# Mutating a nanobody against a Turicibacter protein

The target is the LpdD-like chaperone-like domain-containing protein from Turicibacter.

Target sequence: MMQLSKLFHQHTISVKIQEIGNDLNICIFGGDEPHIGAVALGIPITLPHDPLTQTSSVSLMTVPGHKEDEFALRVARQLAKQLNKVIVVSCGIHIQDIKKEEIFQLSELLDDIINELLSVLA

Starting nanobody, numbered sequentially rather than by an antibody scheme: QVQLVESGGGSVQAGGSLRLSCAASGKISDIGLYGWFRQAPGKEREGVAALYPYSGSTYYADSVKGRFTVSLDNAKNTVYLQMNSLKPEDTALYYCAATNFEFDVPLKAKHYTYWGQGTQVTVSA

Backbone model:
């Protein structure tokens, strides 16, 4: 198991990664009242007509009234594609009264987290 | 990015002590794990000790438990390896390493992103 923690304003965003054989079970959480808002399953796919090109198929389940779906989807898609692994992502980030510019900054932080994960897991 | 610079290596007789230092600079606030590794001539690099900066927890290879102690001085951003009761088998090039991730198995070199240049430790019989 591995873990990464990032400071986002006054909140800690945590990522816990559990290996299940070759595959990854990932939990991303933080903020003031964290609870699961989305779960994504990423499955790597090699295209039949181009066996050197790898992409991914992602299934998304959301909890009504939560906004983590785009984050879970993005992480699962990118990691499944780039690592050629089955990836499950559970995401629960809640920041009360979050502003639009803060949502954008959080999205940039998640991209940084994806890149850090790729650098250590690839 | 993080830079690591080791010092404190040298020659000592068996039974002696040395303290290695690793000065860390750059974006060190994100480091989740420091590690000490060593490589003897003709052997694979092996993990020696690790320290988790957030909790202060430490981990040691079986071959050095009770003899080596890893510590961190936060004010100086310096990781130390105190090596006591040295044996000729401890002769190696010693490396400081760091990563932003906390690993539950902390002595795997492939998990570390940042590496020092190494400092030589030689223990004579």
């Amino acid at each position: 198991m591995m873990q990464l923690s990032k400071l986002f304003h006054q909140h800690t965003i945590s990522v816990k990664i559990q290996e299940i054989g070759n595959d990854l079970n990932i939990c991303i959480f933080g903020g003031d009242e964290p609870h699961i808002g989305a779960v994504a399953l990423g499955i790597p796919i090699t295209l039949p007509h181009d066996p050197l090109t790898q992409t991914s198929s992602v299934s998304l389940m959301t909890v009504p009234g939560h906004k983590e779906d785009e984050f879970a989807l993005r992480v699962a898609r990118q990691l499944a594609k780039q690592l050629n692994k089955v990836i499950v992502v559970s995401c629960g980030i809640h920041i009360q009264d979050i502003k639009k510019e803060e949502i954008f900054q959080l999205s940039e932080l998640l991209d940084d987290i994806i890149n850090e994960l790729l650098s250590v897991l690839a | 990015q993080v830079q690591l610079v080791e010092s404190g290596g040298g020659s000592v007789q068996a039974g002696g002590s040395l303290r290695l230092s690793c000065a860390a600079s750059g974006k060190i606030s994100d480091i989740g794990l420091y590690g000490w590794f060593r490589q003897a001539p003709g052997k694979e690099r092996e993990g020696v000790a690790a320290l988790y900066p957030y909790s202060g927890s430490t981990y040691y290879a079986d071959s050095v438990k009770g003899r080596f102690t890893v510590s961190l001085d936060n004010a100086k951003n310096t990781v130390y390896l105190q090596m006591n009761s040295l044996k000729p088998e401890d002769t190696a090039l010693y490396y400081c390493a760091a990563t932003n991730f906390e690993f539950d198995v902390p002595l795997k070199a492939k998990h570390y992103t940042y590496w020092g240049q190494g400092t030589q430790v030689t223990v004579s019989a």

All structures and binding effects here are computed predictions, not experimental findings.

## Variant 1

Do tryptophan in place of the binder's Asn100, glutamine in place of Glu102 and isoleucine in place of Asp104 enhance binding?

Prediction: No, they reduce it, and the starting design remains the running best.

All three positions lie in the CDR3 loop. Originally, Asn100 hydrogen-bonds to target Glu116, while Glu102 and Asp104 pair backbone to backbone with target Gln3 and Met1. The variant cannot be placed reliably on the target, so its contacts are unknown.

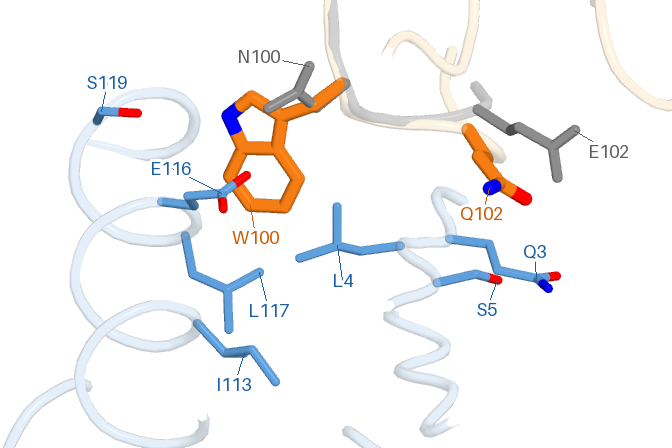
Tryptophan 100 and glutamine 102 are overlaid on the earlier pose near target Gln3 and Glu116, with old side chains gray, new ones orange and target residues blue. Only one of the repeated predictions is pictured each time, with dashes for its possible hydrogen bonds; some don't hold up in repeat predictions, and the text doesn't count them.

## Variant 2

Which label fits isoleucine in place of binder Phe101 with asparagine in place of Glu102: beneficial, detrimental or neutral?

Prediction: Detrimental.

Phe101 nestles among target Met2, Leu4, Glu116, Leu117 and Val120, bridging a strand and a helix. No dependable pose emerges afterward. Isoleucine may be too small for this largely hydrophobic patch, although asparagine could also contribute.

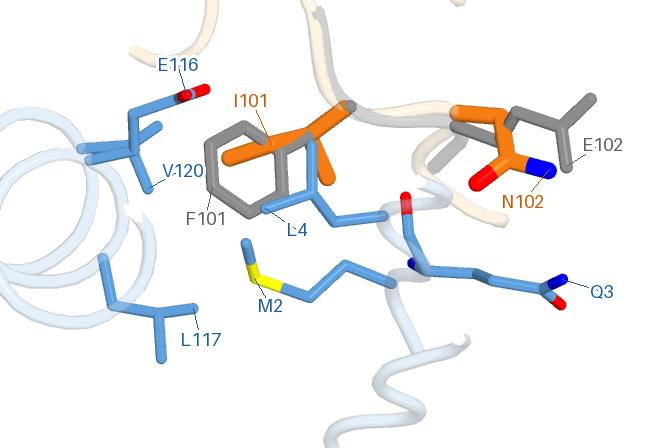
Isoleucine 101 and asparagine 102 are overlaid on the earlier pose near target Gln3, Leu4 and Leu117.

## Variant 3

Do histidine in place of Asn100 and valine in place of Phe103 make this nanobody a better binder?

Prediction: No, a worse one.

Asn100 bonds to target Glu116 and Phe103 rests against target Met2. With both replaced, the placement becomes uncertain, and neither mutation can be singled out.

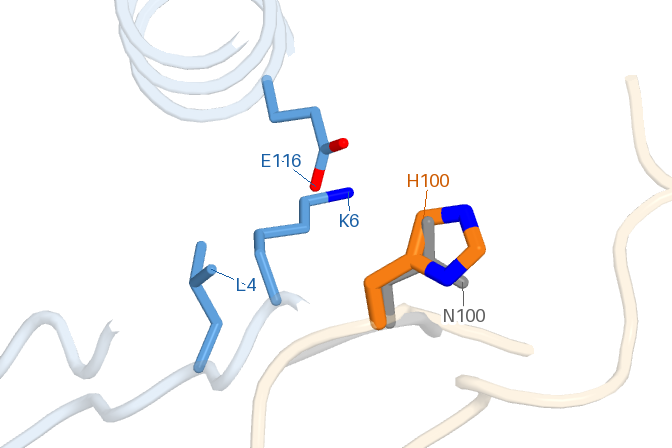
Histidine 100 is shown with target Leu4, Lys6 and Glu116.

## Variant 4

How does the binder fare against the running best with arginine in place of Tyr54 and isoleucine in place of Phe103?

Prediction: It fares better, and both mutations carry forward.

Position 54, in CDR2, makes no lasting target contact before or after. Ile103 keeps the packing against target Met2, which binder His111 now joins, and binder Phe101 reaches target Ile17. A smaller residue at 103 may let the loop settle, though its effect is not isolated.

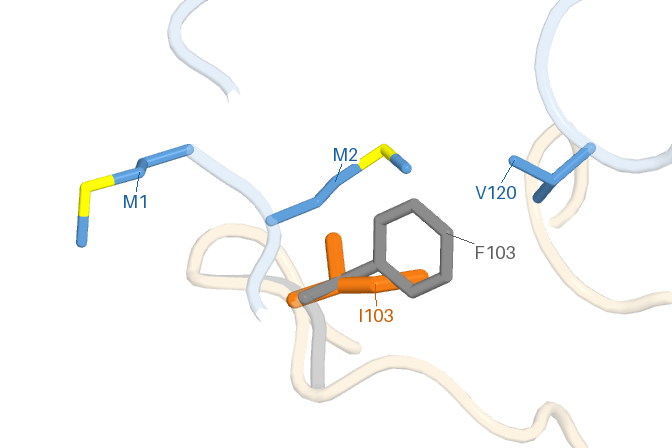
Isoleucine 103 is shown with target Met1, Met2 and Val120.

## Variant 5

With leucine in place of Phe101 and valine in place of Asp104, is the nanobody a poorer binder than the running best?

Prediction: Yes, a far poorer one.

The mutations remove the ring lying between the target's strands and helix, and a polar side chain beside target Met1. Either loss might explain why no convincing pose remains.

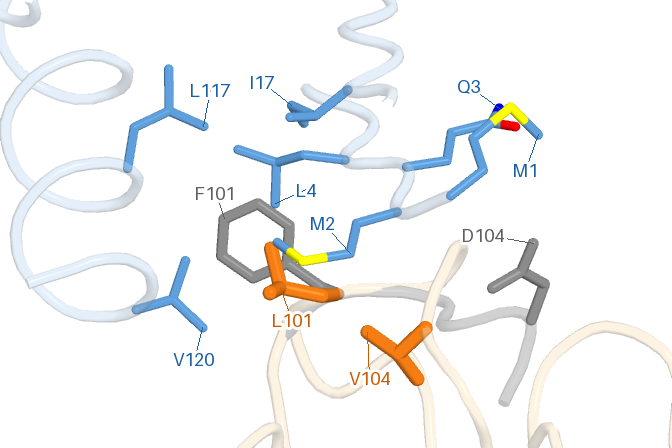
Leucine 101 and valine 104 are overlaid on the earlier pose near target Met1, Leu4 and Ile17.

## Variant 6

Do asparagine in place of binder Phe101 and tyrosine in place of Asp104 enhance binding?

Prediction: No, they reduce it greatly.

The new contacts are unresolved. Small, polar asparagine is probably a poor substitute for a ring against target Leu4, Ile17 and Leu117, and tyrosine may disturb the bonds to target Met1.

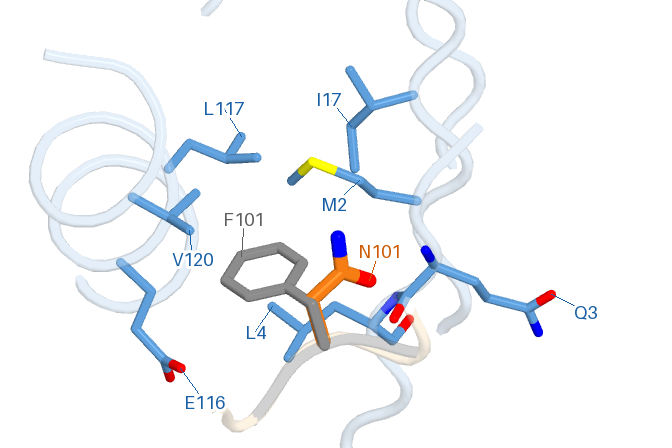
Asparagine 101 is overlaid on the earlier pose near target Leu4, Ile17 and Leu117.

## Variant 7

Is asparagine in place of binder Glu102, with methionine in place of Asp104, beneficial, detrimental or neutral?

Prediction: Strongly detrimental.

The backbone bonds to target Gln3 and Met1 could in principle survive new side chains, yet the variant finds no reliable pose. Perhaps the original side chains help hold the loop in shape.

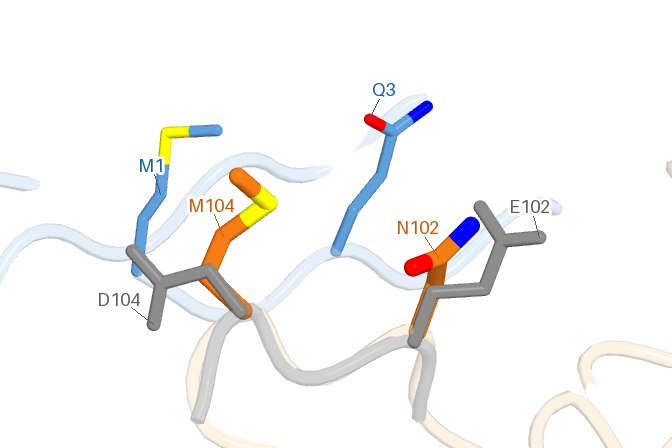
Asparagine 102 and methionine 104 are overlaid on the earlier pose near target Met1 and Gln3.

## Variant 8

Do tyrosine in place of Thr99 and leucine in place of Phe101 make the nanobody a better binder?

Prediction: No, a much worse one.

Thr99 only grazes target Val120, whereas Phe101 packs extensively. The variant's placement is unclear; losing the ring is a plausible cause, as is crowding by tyrosine.

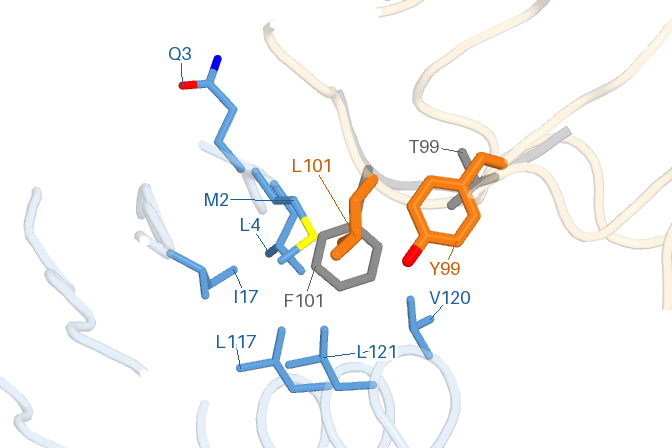
Tyrosine 99 and leucine 101 are shown with target Leu4, Leu117 and Val120.

## Variant 9

How does the binder fare with glutamine in place of Asn100 and tyrosine in place of His111?

Prediction: About as well as the running best, so neither mutation is kept.

Gln100 lies against target Glu116 without the former hydrogen bond. Tyr111 stays on target Met2, gives up packing on Val120 and bonds to Glu19, while binder Glu102 adds a bond to target Gln3. Gains and losses may cancel.

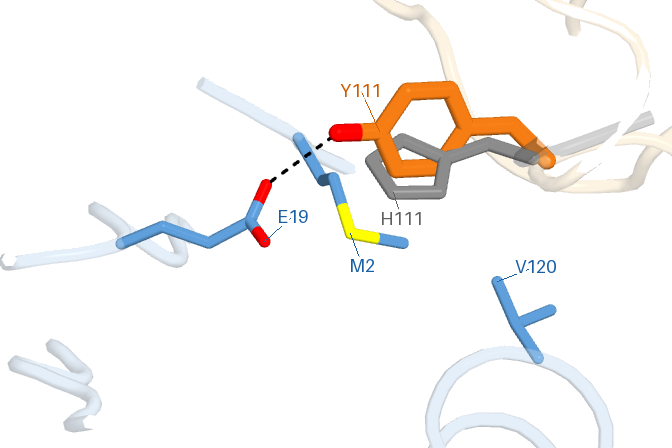
Tyrosine 111 is shown with target Met2, Glu19 and Val120.

## Variant 10

With threonine in place of Ile103 and tyrosine in place of His111, is the nanobody a poorer binder?

Prediction: No, a better one, and it becomes the running best.

Tyr111 and Glu102 again gain bonds to target Glu19 and Gln3, this time with Asn100 retained. Thr103 merely brushes target Met1 and Met2, and Phe101 loses target Ile17. The added bonds, plausibly including tyrosine's hydroxyl meeting the glutamate, may outweigh the lost packing.

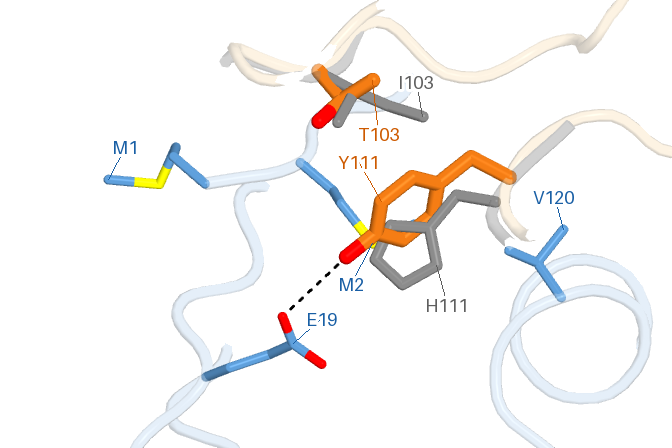
Threonine 103 and tyrosine 111 are shown with target Met1, Met2 and Glu19.

## Variant 11

Does aspartate in place of both Tyr111 and Thr113 enhance the nanobody's binding?

Prediction: No, it sharply reduces it.

Tyr111 engages target Met2 and Glu19, and Thr113 skims target Ser119 and Val120. No trustworthy pose survives. Asp111 lacks a ring for packing and may repel the acidic Glu19.

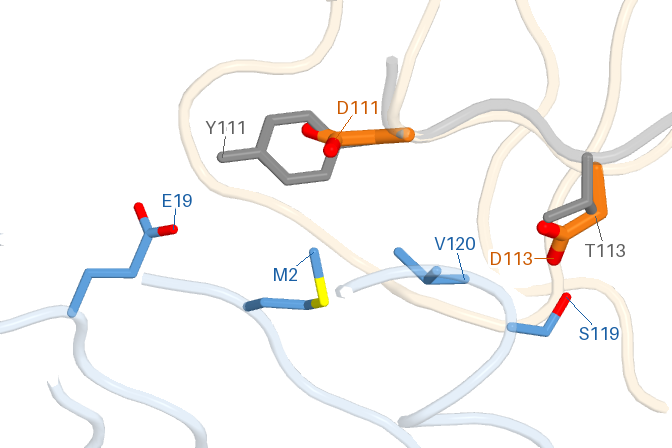
Aspartates 111 and 113 are shown with target Met2, Glu19 and Ser119.

## Variant 12

Are threonine in place of binder Ile28, valine in place of Ile31 and asparagine in place of Thr113 together beneficial, detrimental or neutral?

Prediction: Beneficial, and all three join the running best.

The CDR1 positions, 28 and 31, have no persistent target contact either way. Asn113 turns a glancing touch into packing on target Ser119 and Val120, with a hydrogen bond to Ser119.

Elsewhere, Phe101 regains target Ile17, Thr103 bonds to the backbone of target Met1, and binder Lys110 forms a salt bridge with target Glu19, though Asp104 stops packing on Met1. Asparagine's longer polar reach may drive the gain, but it is not tested alone.

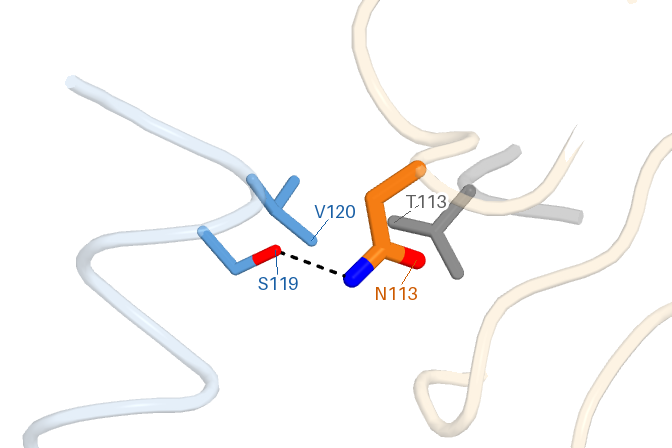
Asparagine 113 is shown with target Ser119 and Val120.

## Variant 13

Do valine in place of Thr99, methionine in place of Lys110 and aspartate in place of Tyr111 make the nanobody a better binder?

Prediction: No, a far worse one.

Thr99 has little contact, but Lys110 and Tyr111 both hold target Glu19. The new arrangement is uncertain, though removing a positive charge and adding a negative one beside that glutamate probably hurts.

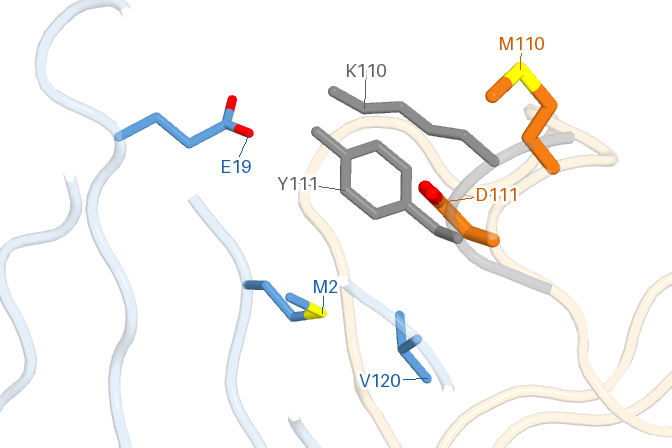
Methionine 110 and aspartate 111 are shown with target Met2, Glu19 and Val120.

## Variant 14

How does the binder fare with proline in place of Glu102 and threonine in place of Tyr111?

Prediction: It fares much worse.

No clear pose emerges. Proline lacks a backbone amide hydrogen and may disrupt pairing with target Gln3, while threonine is probably too short to span target Met2, Glu19 and Val120 as tyrosine does.

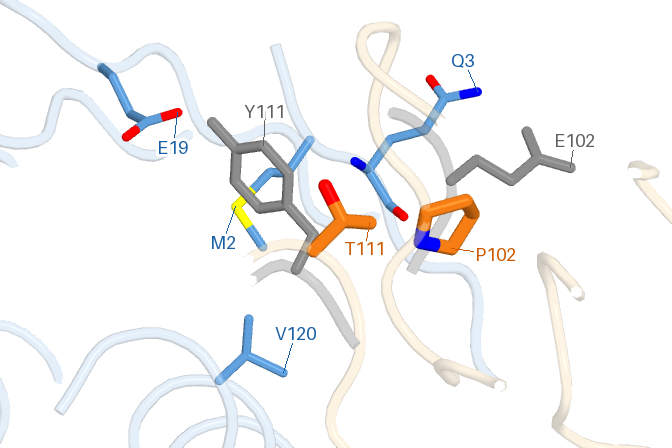
Proline 102 and threonine 111 are overlaid on the earlier pose near target Gln3 and Glu19.

## Variant 15

With glutamine in place of Asn100 and phenylalanine in place of Glu102, is the nanobody a poorer binder?

Prediction: Yes, by a wide margin.

The original residues bond to target Glu116 and Gln3; the variant cannot be positioned with confidence. Glutamine is tolerated in variant 9, which casts suspicion on the nonpolar phenylalanine, although the surrounding sequence differs.

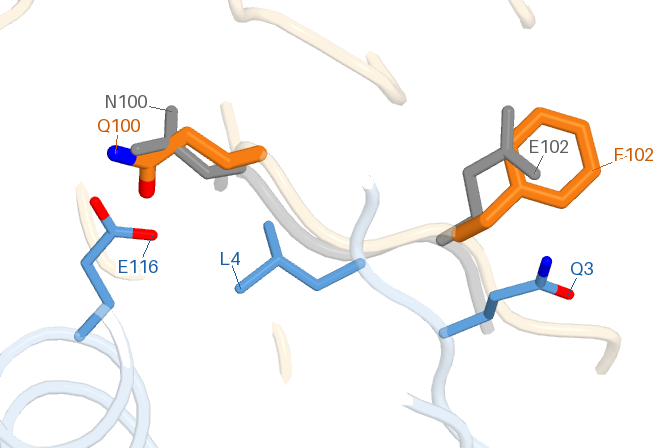
Glutamine 100 and phenylalanine 102 are shown with target Gln3, Leu4 and Glu116.

## Variant 16

Does leucine in place of both Asn100 and Phe101 enhance the nanobody's binding?

Prediction: No, it greatly reduces it.

Leu100 touches target Glu116 without the hydrogen bond. Leu101 keeps target Met2, Leu4 and Val120 but loses Ile17, Glu116 and Leu117. Thr103's bond to target Met1 and Tyr111's packing on target Glu19 also disappear. Hydrophobicity alone seems unable to replace shape and hydrogen bonding.

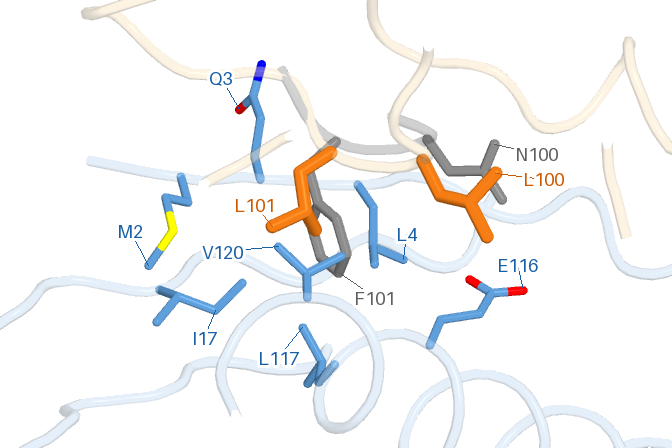
Leucines 100 and 101 are shown with target Leu4, Ile17, Glu116 and Leu117.

## Variant 17

Is isoleucine in place of binder Asp30, with tyrosine in place of Phe101, beneficial, detrimental or neutral?

Prediction: Severely detrimental.

Asp30, in CDR1, forms a salt bridge with target Lys6 in the starting design but hardly meets it in the running best. The variant has no reliable pose. Tyrosine's hydroxyl may fit badly in the hydrophobic patch, though losing the aspartate could also matter.

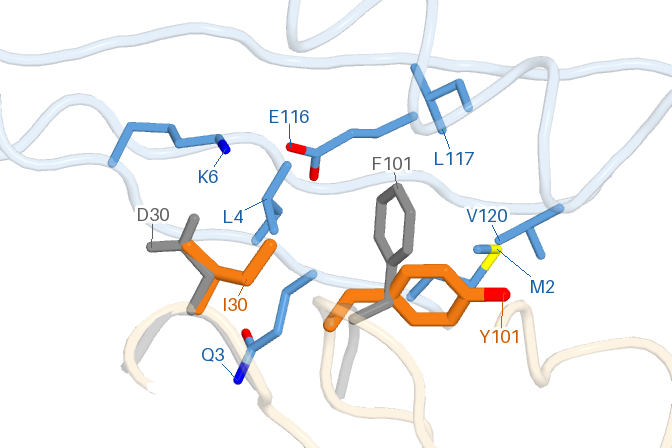
Isoleucine 30 and tyrosine 101 are overlaid on the earlier pose near target Leu4, Lys6 and Leu117.

## Variant 18

Do arginine in place of Asn100 and histidine in place of Asn113 make the nanobody a better binder?

Prediction: No, a much worse one.

The asparagines bond to Glu116 and Ser119 on the target helix. Arginine could in principle pair with that glutamate, but no convincing complex results. One or both larger side chains may not fit.

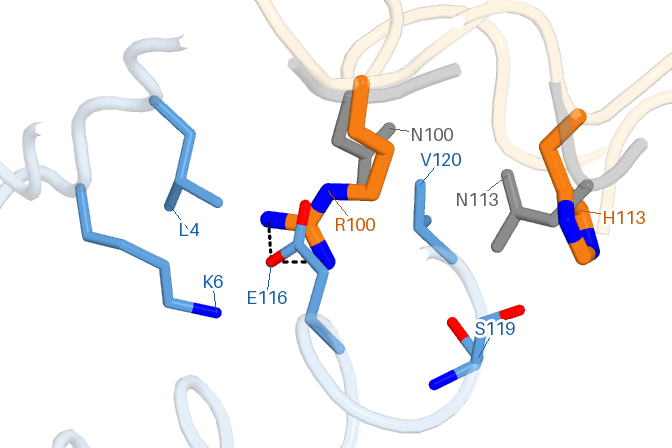
Arginine 100 and histidine 113 are shown with target Lys6, Glu116 and Ser119.

## What this target wants

The overall best is variant 12, predicted to bind far better than the start, with a confidently modelled interface. It carries Thr28, Val31, Arg54, Thr103, Tyr111 and Asn113.

Final sequence: QVQLVESGGGSVQAGGSLRLSCAASGKTSDVGLYGWFRQAPGKEREGVAALYPRSGSTYYADSVKGRFTVSLDNAKNTVYLQMNSLKPEDTALYYCAATNFETDVPLKAKYYNYWGQGTQVTVSA

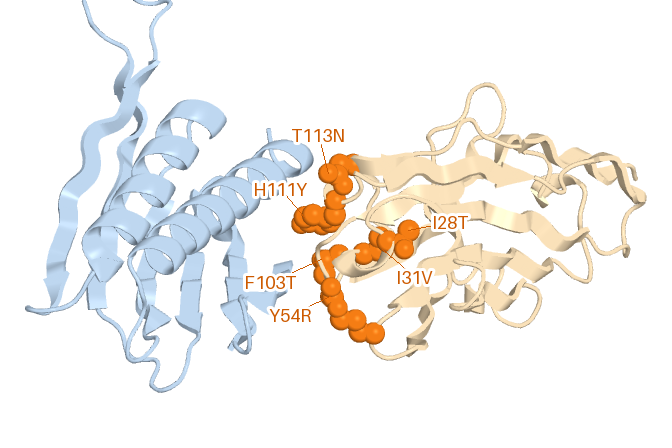
The final complex shows the target in pale blue and the binder in pale orange, with side chains that differ from the start as orange spheres.

The predictions favor an interface carried by CDR3, with phenylalanine at 101 filling the hydrophobic patch between the target's strands and helix. Around it they favor polar partners: Asn100 for target Glu116, Glu102 for target Gln3, Thr103 and Asp104 for the backbone of target Met1, and Asn113 for target Ser119. Target Glu19 is best met by a positive charge at binder position 110 and a hydrogen-bonding aromatic at 111. Position 103 does not appear to need a ring.

They disfavor replacing Phe101, putting an acid at 111, placing hydrophobic residues at 102 or 104, and adding much bulk at 100. Because every variant combines mutations, these preferences remain inferences.